# Recognizing a Loop and Helix on an ABM Domain

A methionine sits in a loop of an ABM domain-containing protein from Nitrososphaeria, between a lysine-bearing helix and a strand rich in charged residues. The starting binder, an antibody Fv, meets this methionine with both of its chains.

Target sequence: MKKNLTHIRFVKHNRVYYQKQAKRAEAVKLLLEFFSRIEGKVKGMRGYAIMDGIEDQEYESIILTFWENKEDMDTFYKPDNKLLTDLVERLKPLFEQMPRRESYSMIEFKV

Starting design: VH: QVQLQESGPGLVAPSQSLSITCTVSGFSRTRYDDNWVRQPPGKGLEWLGMIQDNGRTAYNSALKSRLSISKDNSKSQVFLKMNSLHTDDTARYYCARFASFKKRYWGQGTTLTVSS VL: DIVLTQSPASLSASVGETVTITCRASGNIVGFLAWYQQKQGKSPQLLVYYENKLADGVPSRFSGSGSGTQYSLKINSLQPEDFGSYYCQHLDDGRLTFGGGTKLEIK

Predicted starting complex, target first:
Amino acid sequence: MKKNLTHIRFVKHNRVYYQKQAKRAEAVKLLLEFFSRIEGKVKGMRGYAIMDGIEDQEYESIILTFWENKEDMDTFYKPDNKLLTDLVERLKPLFEQMPRRESYSMIEFKV
Amino acid sequence: QVQLQESGPGLVAPSQSLSITCTVSGFSRTRYDDNWVRQPPGKGLEWLGMIQDNGRTAYNSALKSRLSISKDNSKSQVFLKMNSLHTDDTARYYCARFASFKKRYWGQGTTLTVSS
Amino acid sequence: DIVLTQSPASLSASVGETVTITCRASGNIVGFLAWYQQKQGKSPQLLVYYENKLADGVPSRFSGSGSGTQYSLKINSLQPEDFGSYYCQHLDDGRLTFGGGTKLEIK
Repeated sequence: MKKNLTHIRFVKHNRVYYQKQAKRAEAVKLLLEFFSRIEGKVKGMRGYAIMDGIEDQEYESIILTFWENKEDMDTFYKPDNKLLTDLVERLKPLFEQMPRRESYSMIEFKV
Repeated sequence: QVQLQESGPGLVAPSQSLSITCTVSGFSRTRYDDNWVRQPPGKGLEWLGMIQDNGRTAYNSALKSRLSISKDNSKSQVFLKMNSLHTDDTARYYCARFASFKKRYWGQGTTLTVSS
Repeated sequence: DIVLTQSPASLSASVGETVTITCRASGNIVGFLAWYQQKQGKSPQLLVYYENKLADGVPSRFSGSGSGTQYSLKINSLQPEDFGSYYCQHLDDGRLTFGGGTKLEIK
């Protein structure tokens, strides 16, 4: 029987651009610390993935956050969410360009 | 050195369409946003929209129904199209490439006059 | 959508004075606020990015500050070449928002 991740219905896709490899490594460390600290403490968040770009994307990362419902996802990404905005302020010196955020509905997630 | 040059029709009658071309030279980065910004005579700057290196677009919501931004990477050109012109669309039109927060390149702009 | 309201809309000052231009956001914003100078007949020129970082070649008499909903551009010891219009600008997910502008005239 296939185990569906039916608890995940929405995904926030964050593409982040860094100045160079060392800045990406520094940012990934901050992201790992952040997600470890908030694990299990954000309403509606079901998981996350942090992916470094390879080949032509070596100065980029993608951060996915996985959500049960859209309302909780939208609340987390509001500009007045200090938990997230404090992280962004720490990452901001490492960015080459403005991060890009996109929202998706999950059709299927299979492992 | 990076240069942006706008070229457009100069004078257009109401109800017709505008097409402006921005030609970019001397640029070597692969990630950037290309913006269109206009400025009516004696007034402030108004963002019209942008297109990214990968072709994604975003538009000023008040103008979205009349705007189309596209590009031709082989010619290093970005295009602005605006339909259903009225005299309020008279302005100087700029293109601007944002390569980073610190590196922002502007063209000199081209004037559009909408008049019968 | 965030609206940026600049004040004053116009300002007259003498050479050597210190002036401050303000930019108020209609809601809390996080980072990525810039200031531009535009001289008559010219393209906008970046003065400040990241709220308080000077762009290359910008004299140290310019400074930016602020956070949340309140931002300021300060010009110390005003010089004749500082005439023109000033705009705050917010960048959010590729979208630009400009303040209404402040016209600075010499007295």

Every structure and outcome here is computed, and none has been confirmed by experiment. Binder residues are labelled heavy or light and numbered sequentially along each chain, while unlabelled residues belong to the target. Each round starts from the running best, and its swaps carry forward only if they improve on it.

## Heavy CDR3 and light CDR2

Assuming the binder acquires heavy S100→L, the complex is predicted to be less stable. The serine rests against E96 in the target loop, whereas the leucine variant cannot be placed reliably. A larger, branched side chain may not fit there.

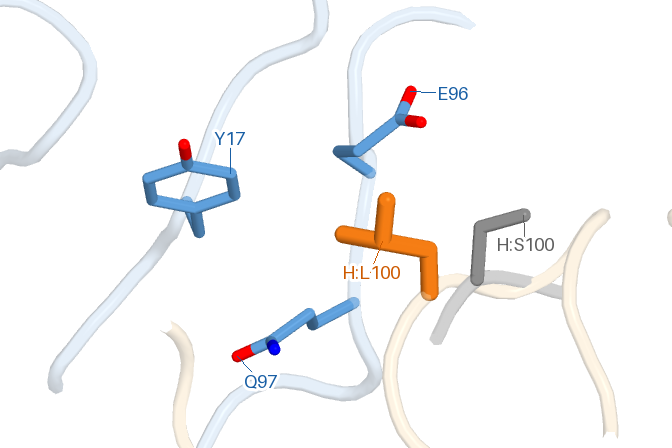
Heavy S100→L beside target Y17, E96 and Q97, with the old side chain gray, the new one orange and target residues blue. Only one of the repeated predictions is pictured each time, with dashes for its possible hydrogen bonds; the text follows the consensus of the predictions, so the two can differ.

Light Y50→I leaves the Fv a far stronger predicted binder and gives a new running best. The tyrosine lies against K92 and hydrogen-bonds to its backbone. Isoleucine keeps only the packing, while light V30 gains contact with V88 and heavy R31 comes near the like-charged R15. The smaller side chain may let the light chain settle better on the helix.

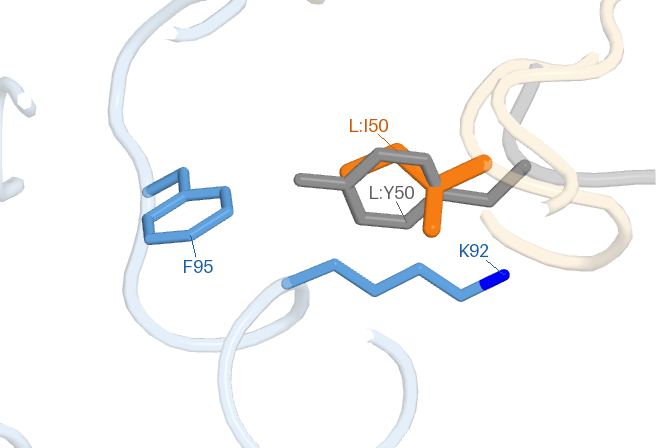
Light Y50→I beside target K92 and F95.

## Around the methionine loop

Computed binding for light L91→F is essentially unaltered. Both side chains lie against M98, so the aromatic ring seems to add little. Elsewhere, heavy R56 gains a salt bridge to E102 and heavy A99 a backbone hydrogen bond to Q97, while heavy R31 loses its hydrogen bond to Y17.

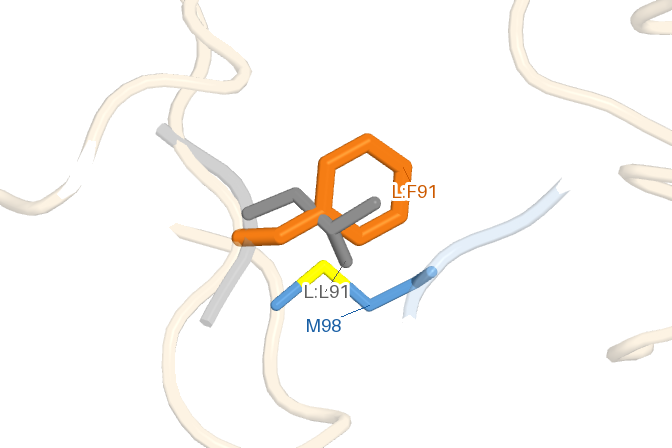
Light L91→F beside target M98.

Heavy R29→H, within CDR1, has a roughly neutral influence on modelled binding. The salt bridge to E96 disappears, and histidine finds no lasting partner. Either that bridge contributes little, or the bond gained between heavy A99 and Q97 makes up for it.

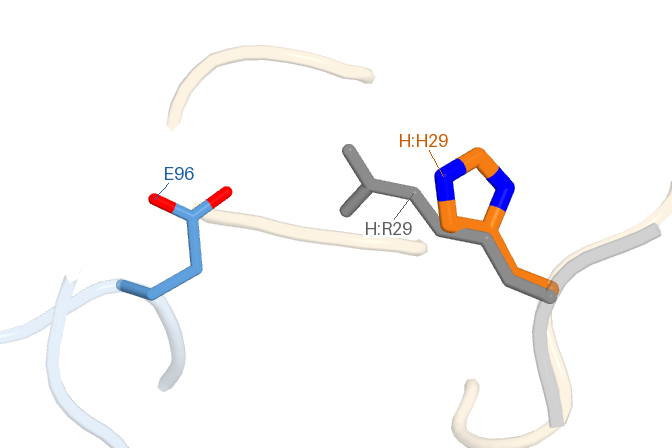
Heavy R29→H beside target E96.

The variant with heavy Y32→L and light L91→M is expected to keep about the affinity of the running best. Heavy position 32 loses its backbone hydrogen bond to R100, while the new methionine covers M98 as leucine does. Added backbone bonds to Q97 and K92 may offset the loss.

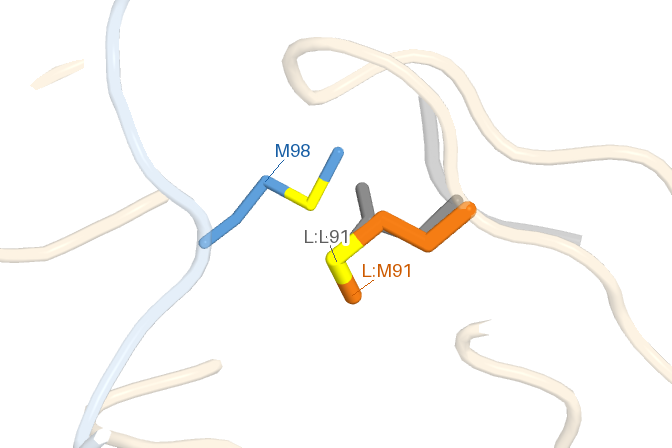
Light L91→M beside target M98.

## The CDR1 loops and light CDR3

With light G31→N, the modelled interface is likely worse than that of the running best. Glycine makes a backbone hydrogen bond to K92, but asparagine only grazes K92 and M98, and light V30 leaves V88. A side chain here plausibly disturbs the loop's close approach to the helix.

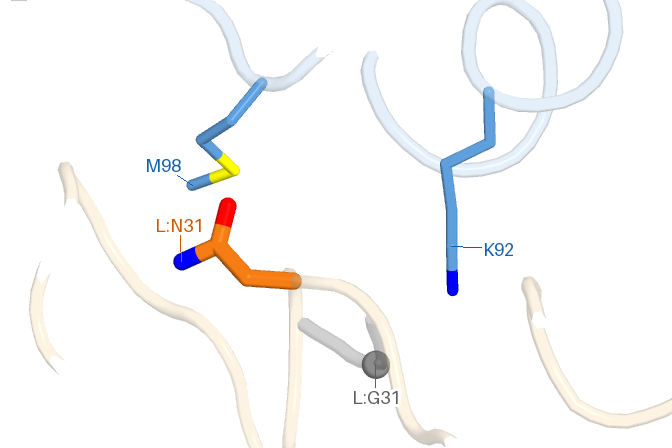
Light G31→N beside target K92 and M98.

If the binder takes on heavy R31→Y, light N28→L and light E51→W, the predicted complex is far less stable. The swaps remove the salt bridges from heavy R31 to E60 and from light E51 to K92, and no dependable binding arrangement emerges. Trading charged partners for bulky rings is a plausible cause, though no single swap can be blamed.

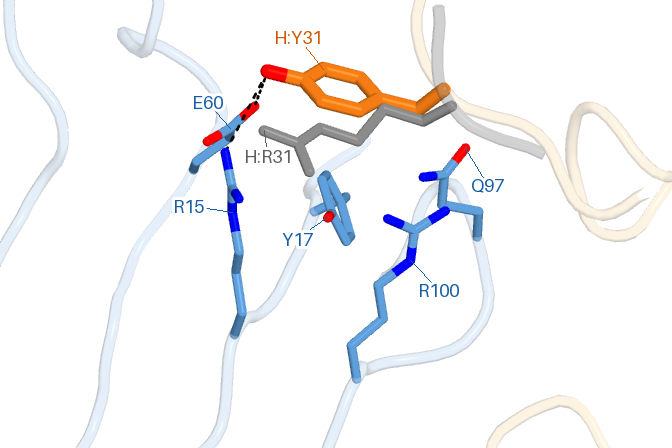
Heavy R31→Y among target R15, Y17, E60, Q97 and R100.

Light L91→S makes the Fv a stronger binder in prediction and is carried forward. Serine gives up most of the leucine's contact with M98, but backbone hydrogen bonds form from heavy A99 to Q97 and from light V30 to K92. A small residue may ease crowding. Both bonds also appear in the neutral round containing light L91→M, so they do not explain the gain by themselves.

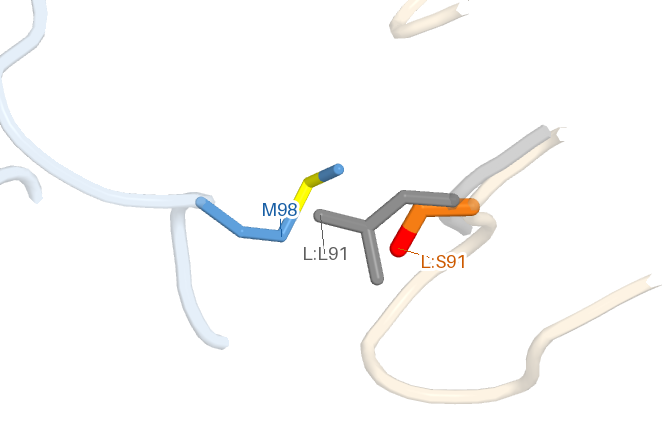
Light L91→S beside target M98.

For light F32→L, computed binding is far weaker. The phenylalanine ring nestles among V88, K92, F95, M98 and P99, spanning helix and loop. With leucine, the binder's placement becomes uncertain, which suggests that a smaller, branched hydrophobe cannot fill this space.

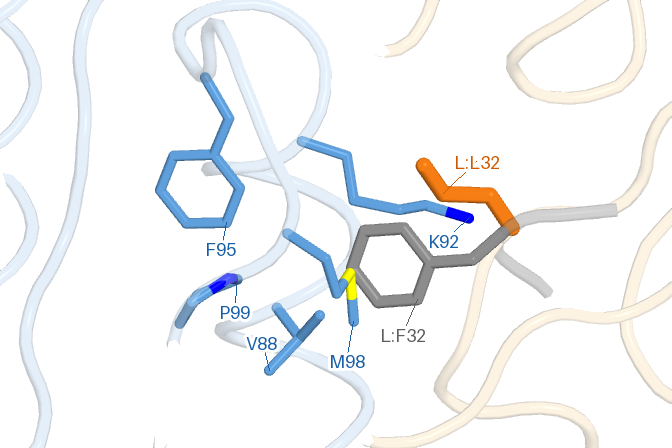
Light F32→L among target V88, K92, F95, M98 and P99.

## The rim and the aromatic center

Heavy T30→K, heavy R56→K and light N28→L, all within the binding loops, together favor predicted binding and join the running best. Heavy K56 forms a salt bridge with E102, which the arginine only brushes. Light L28 rests on D80, where the asparagine merely skims P79, and heavy K30 just reaches D56, where threonine has no partner. The firmer rim contacts may account for the gain, but their shares cannot be separated.

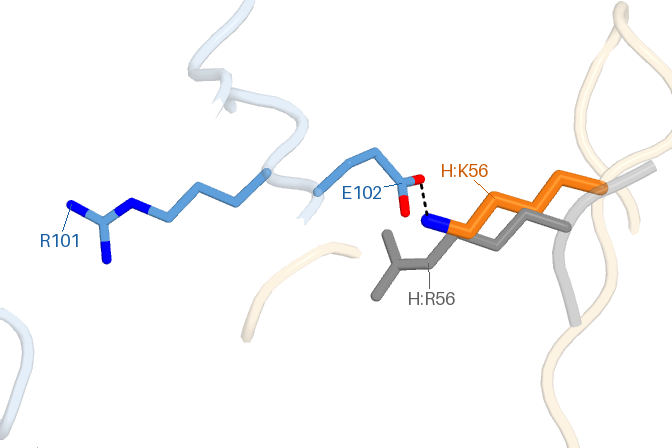
Heavy R56→K beside target R101 and E102.

The variant combining heavy R31→G, heavy F101→I and light R95→S is predicted to roughly match the running best in affinity. Glycine gives up the arginine's contacts with Y17, E60 and Q97 for a backbone hydrogen bond to R100, as heavy R29 engages Y18, Y59 and E96. Isoleucine keeps the main-chain bond to E96 but loses M98. Neither residue at light position 95 holds the target. Gains and losses may cancel.

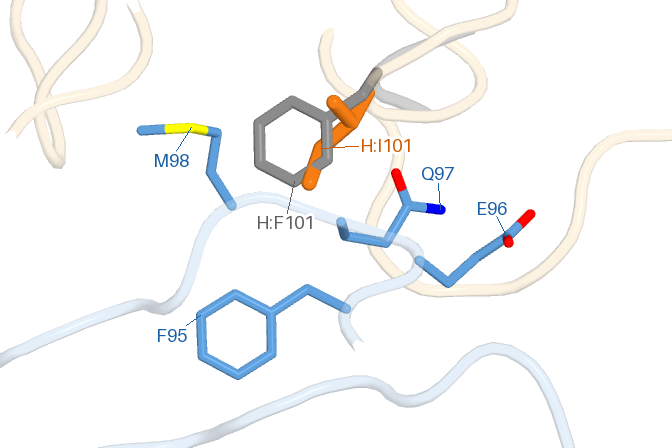
Heavy F101→I beside target F95, E96, Q97 and M98.

With heavy R31→N and light F32→Y, the computed interface is likely far worse than that of the running best. Asparagine reduces the E60 salt bridge to a hydrogen bond. Tyrosine touches P99 but loses V88 and F95, and heavy F101 also parts from F95. The added hydroxyl may suit this nonpolar patch poorly, although the round does not isolate it.

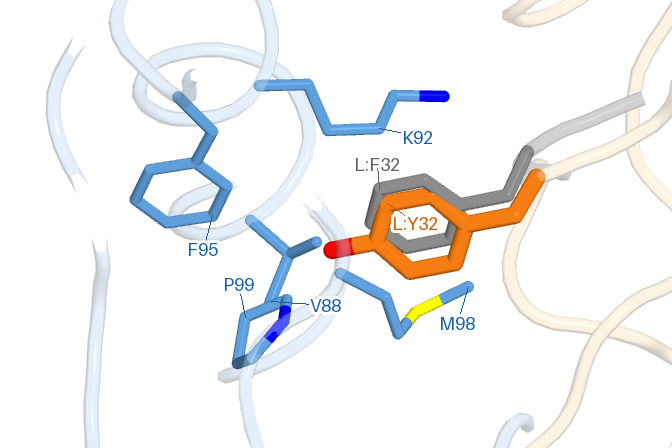
Light F32→Y among target V88, K92, F95, M98 and P99.

## The helix face and the strand side

Assuming light G31→Q is introduced, the complex is expected to be less stable. Glycine here only skims K92. Glutamine reaches V88, but light F32 loses that residue, and light V30 loses both P79 and its backbone bond to K92. As with asparagine, a side chain seems to displace its neighbors.

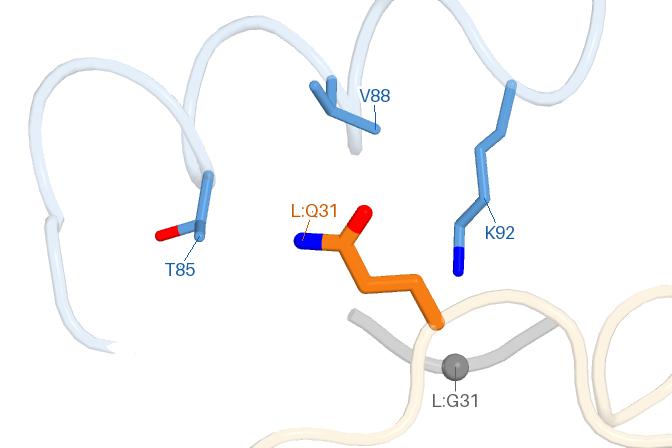
Light G31→Q beside target T85, V88 and K92.

Heavy R31→G with heavy A58→S yields a stronger predicted binder, which becomes the running best. Glycine again trades the arginine's contacts for a backbone bond to R100. Heavy K30 takes over the E60 salt bridge and heavy R29 reaches Y18 and Y59, though heavy D33 loses its bridge to R100. Heavy position 58 has no lasting target contact before or after, so a rearranged heavy CDR1 is the likelier cause, but the glycine is not tested alone.

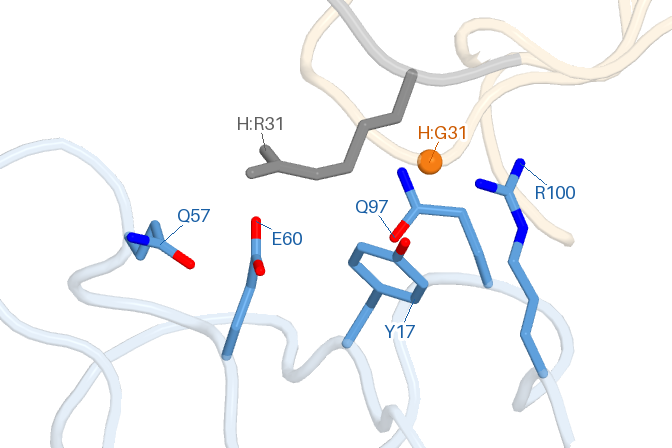
Heavy R31→G among target Y17, Q57, E60, Q97 and R100.

Computed binding for light S91→L with light D92→M is weaker. Leucine restores packing against M98, and light position 92 exchanges a faint touch on M98 for one on P79. Contacts are also gained elsewhere, so contacts alone do not explain the decline. It agrees with the earlier preference for serine, though losing the aspartate may matter too.

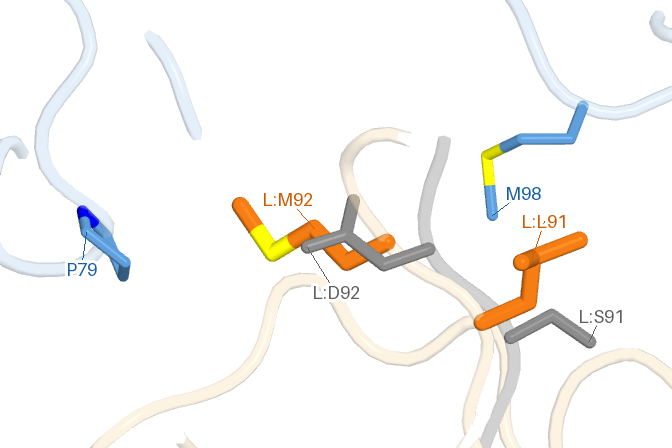
Light S91→L and light D92→M beside target P79 and M98.

Light L28→F, light V30→E and light K53→L, within CDR1 and CDR2, strongly disfavor modelled binding. Phenylalanine keeps the leucine's contacts with P79 and D80, and light position 53 loses only a glancing touch on P93. Glutamate gains a salt bridge to R101 but abandons the valine's packing on P79 and T85. Meanwhile heavy K30 loses E60 and heavy D33 regains R100. Placing a charge at a packing position may be the main cost, but the swaps are not separated.

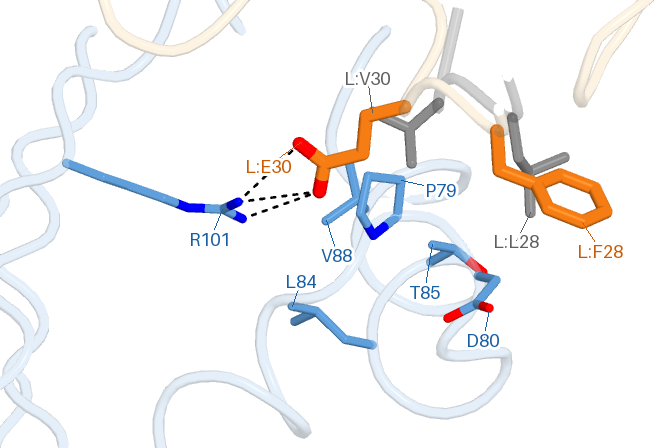
Light V30→E and light L28→F among target P79, D80, T85, V88 and R101.

## The interface as a whole

The overall best design carries heavy T30→K, R31→G, R56→K and A58→S with light N28→L, Y50→I and L91→S. It is predicted to bind far better than the starting design, and its interface is modelled with confidence.

Final design: VH: QVQLQESGPGLVAPSQSLSITCTVSGFSRKGYDDNWVRQPPGKGLEWLGMIQDNGKTSYNSALKSRLSISKDNSKSQVFLKMNSLHTDDTARYYCARFASFKKRYWGQGTTLTVSS VL: DIVLTQSPASLSASVGETVTITCRASGLIVGFLAWYQQKQGKSPQLLVYIENKLADGVPSRFSGSGSGTQYSLKINSLQPEDFGSYYCQHSDDGRLTFGGGTKLEIK

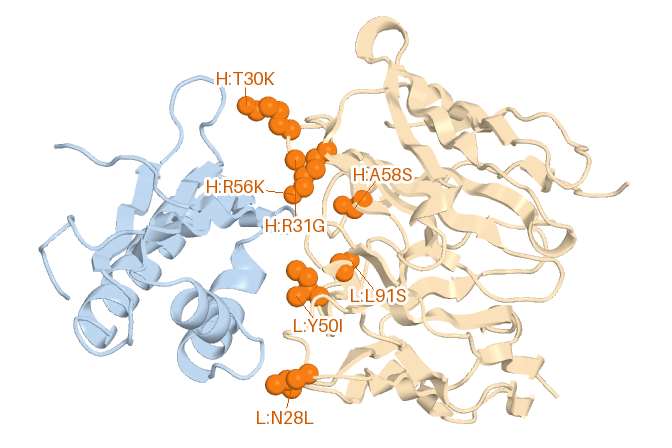
The final complex, with the target pale blue, the binder pale orange and side chains that differ from the start as orange spheres.

The predictions favor a hydrophobic center, with phenylalanine at light 32 against V88, K92, F95 and M98, and a nonpolar residue at heavy 101 whose backbone pairs with E96. Around it they favor compact side chains: glycine at light 31, serine at light 91 and heavy 100, isoleucine over tyrosine at light 50, and probably valine at light 30.

At the rim, the favored design sets heavy K30 against E60, heavy D53 against R100, heavy K56 against E102 and light E51 against K92, with glycine at heavy 31 offering its backbone to R100. The predictions discourage replacing light F32 or enlarging light G31 or heavy S100. Less certainly, they also discourage a charge at light 30 and bulky rings in place of salt-bridging residues.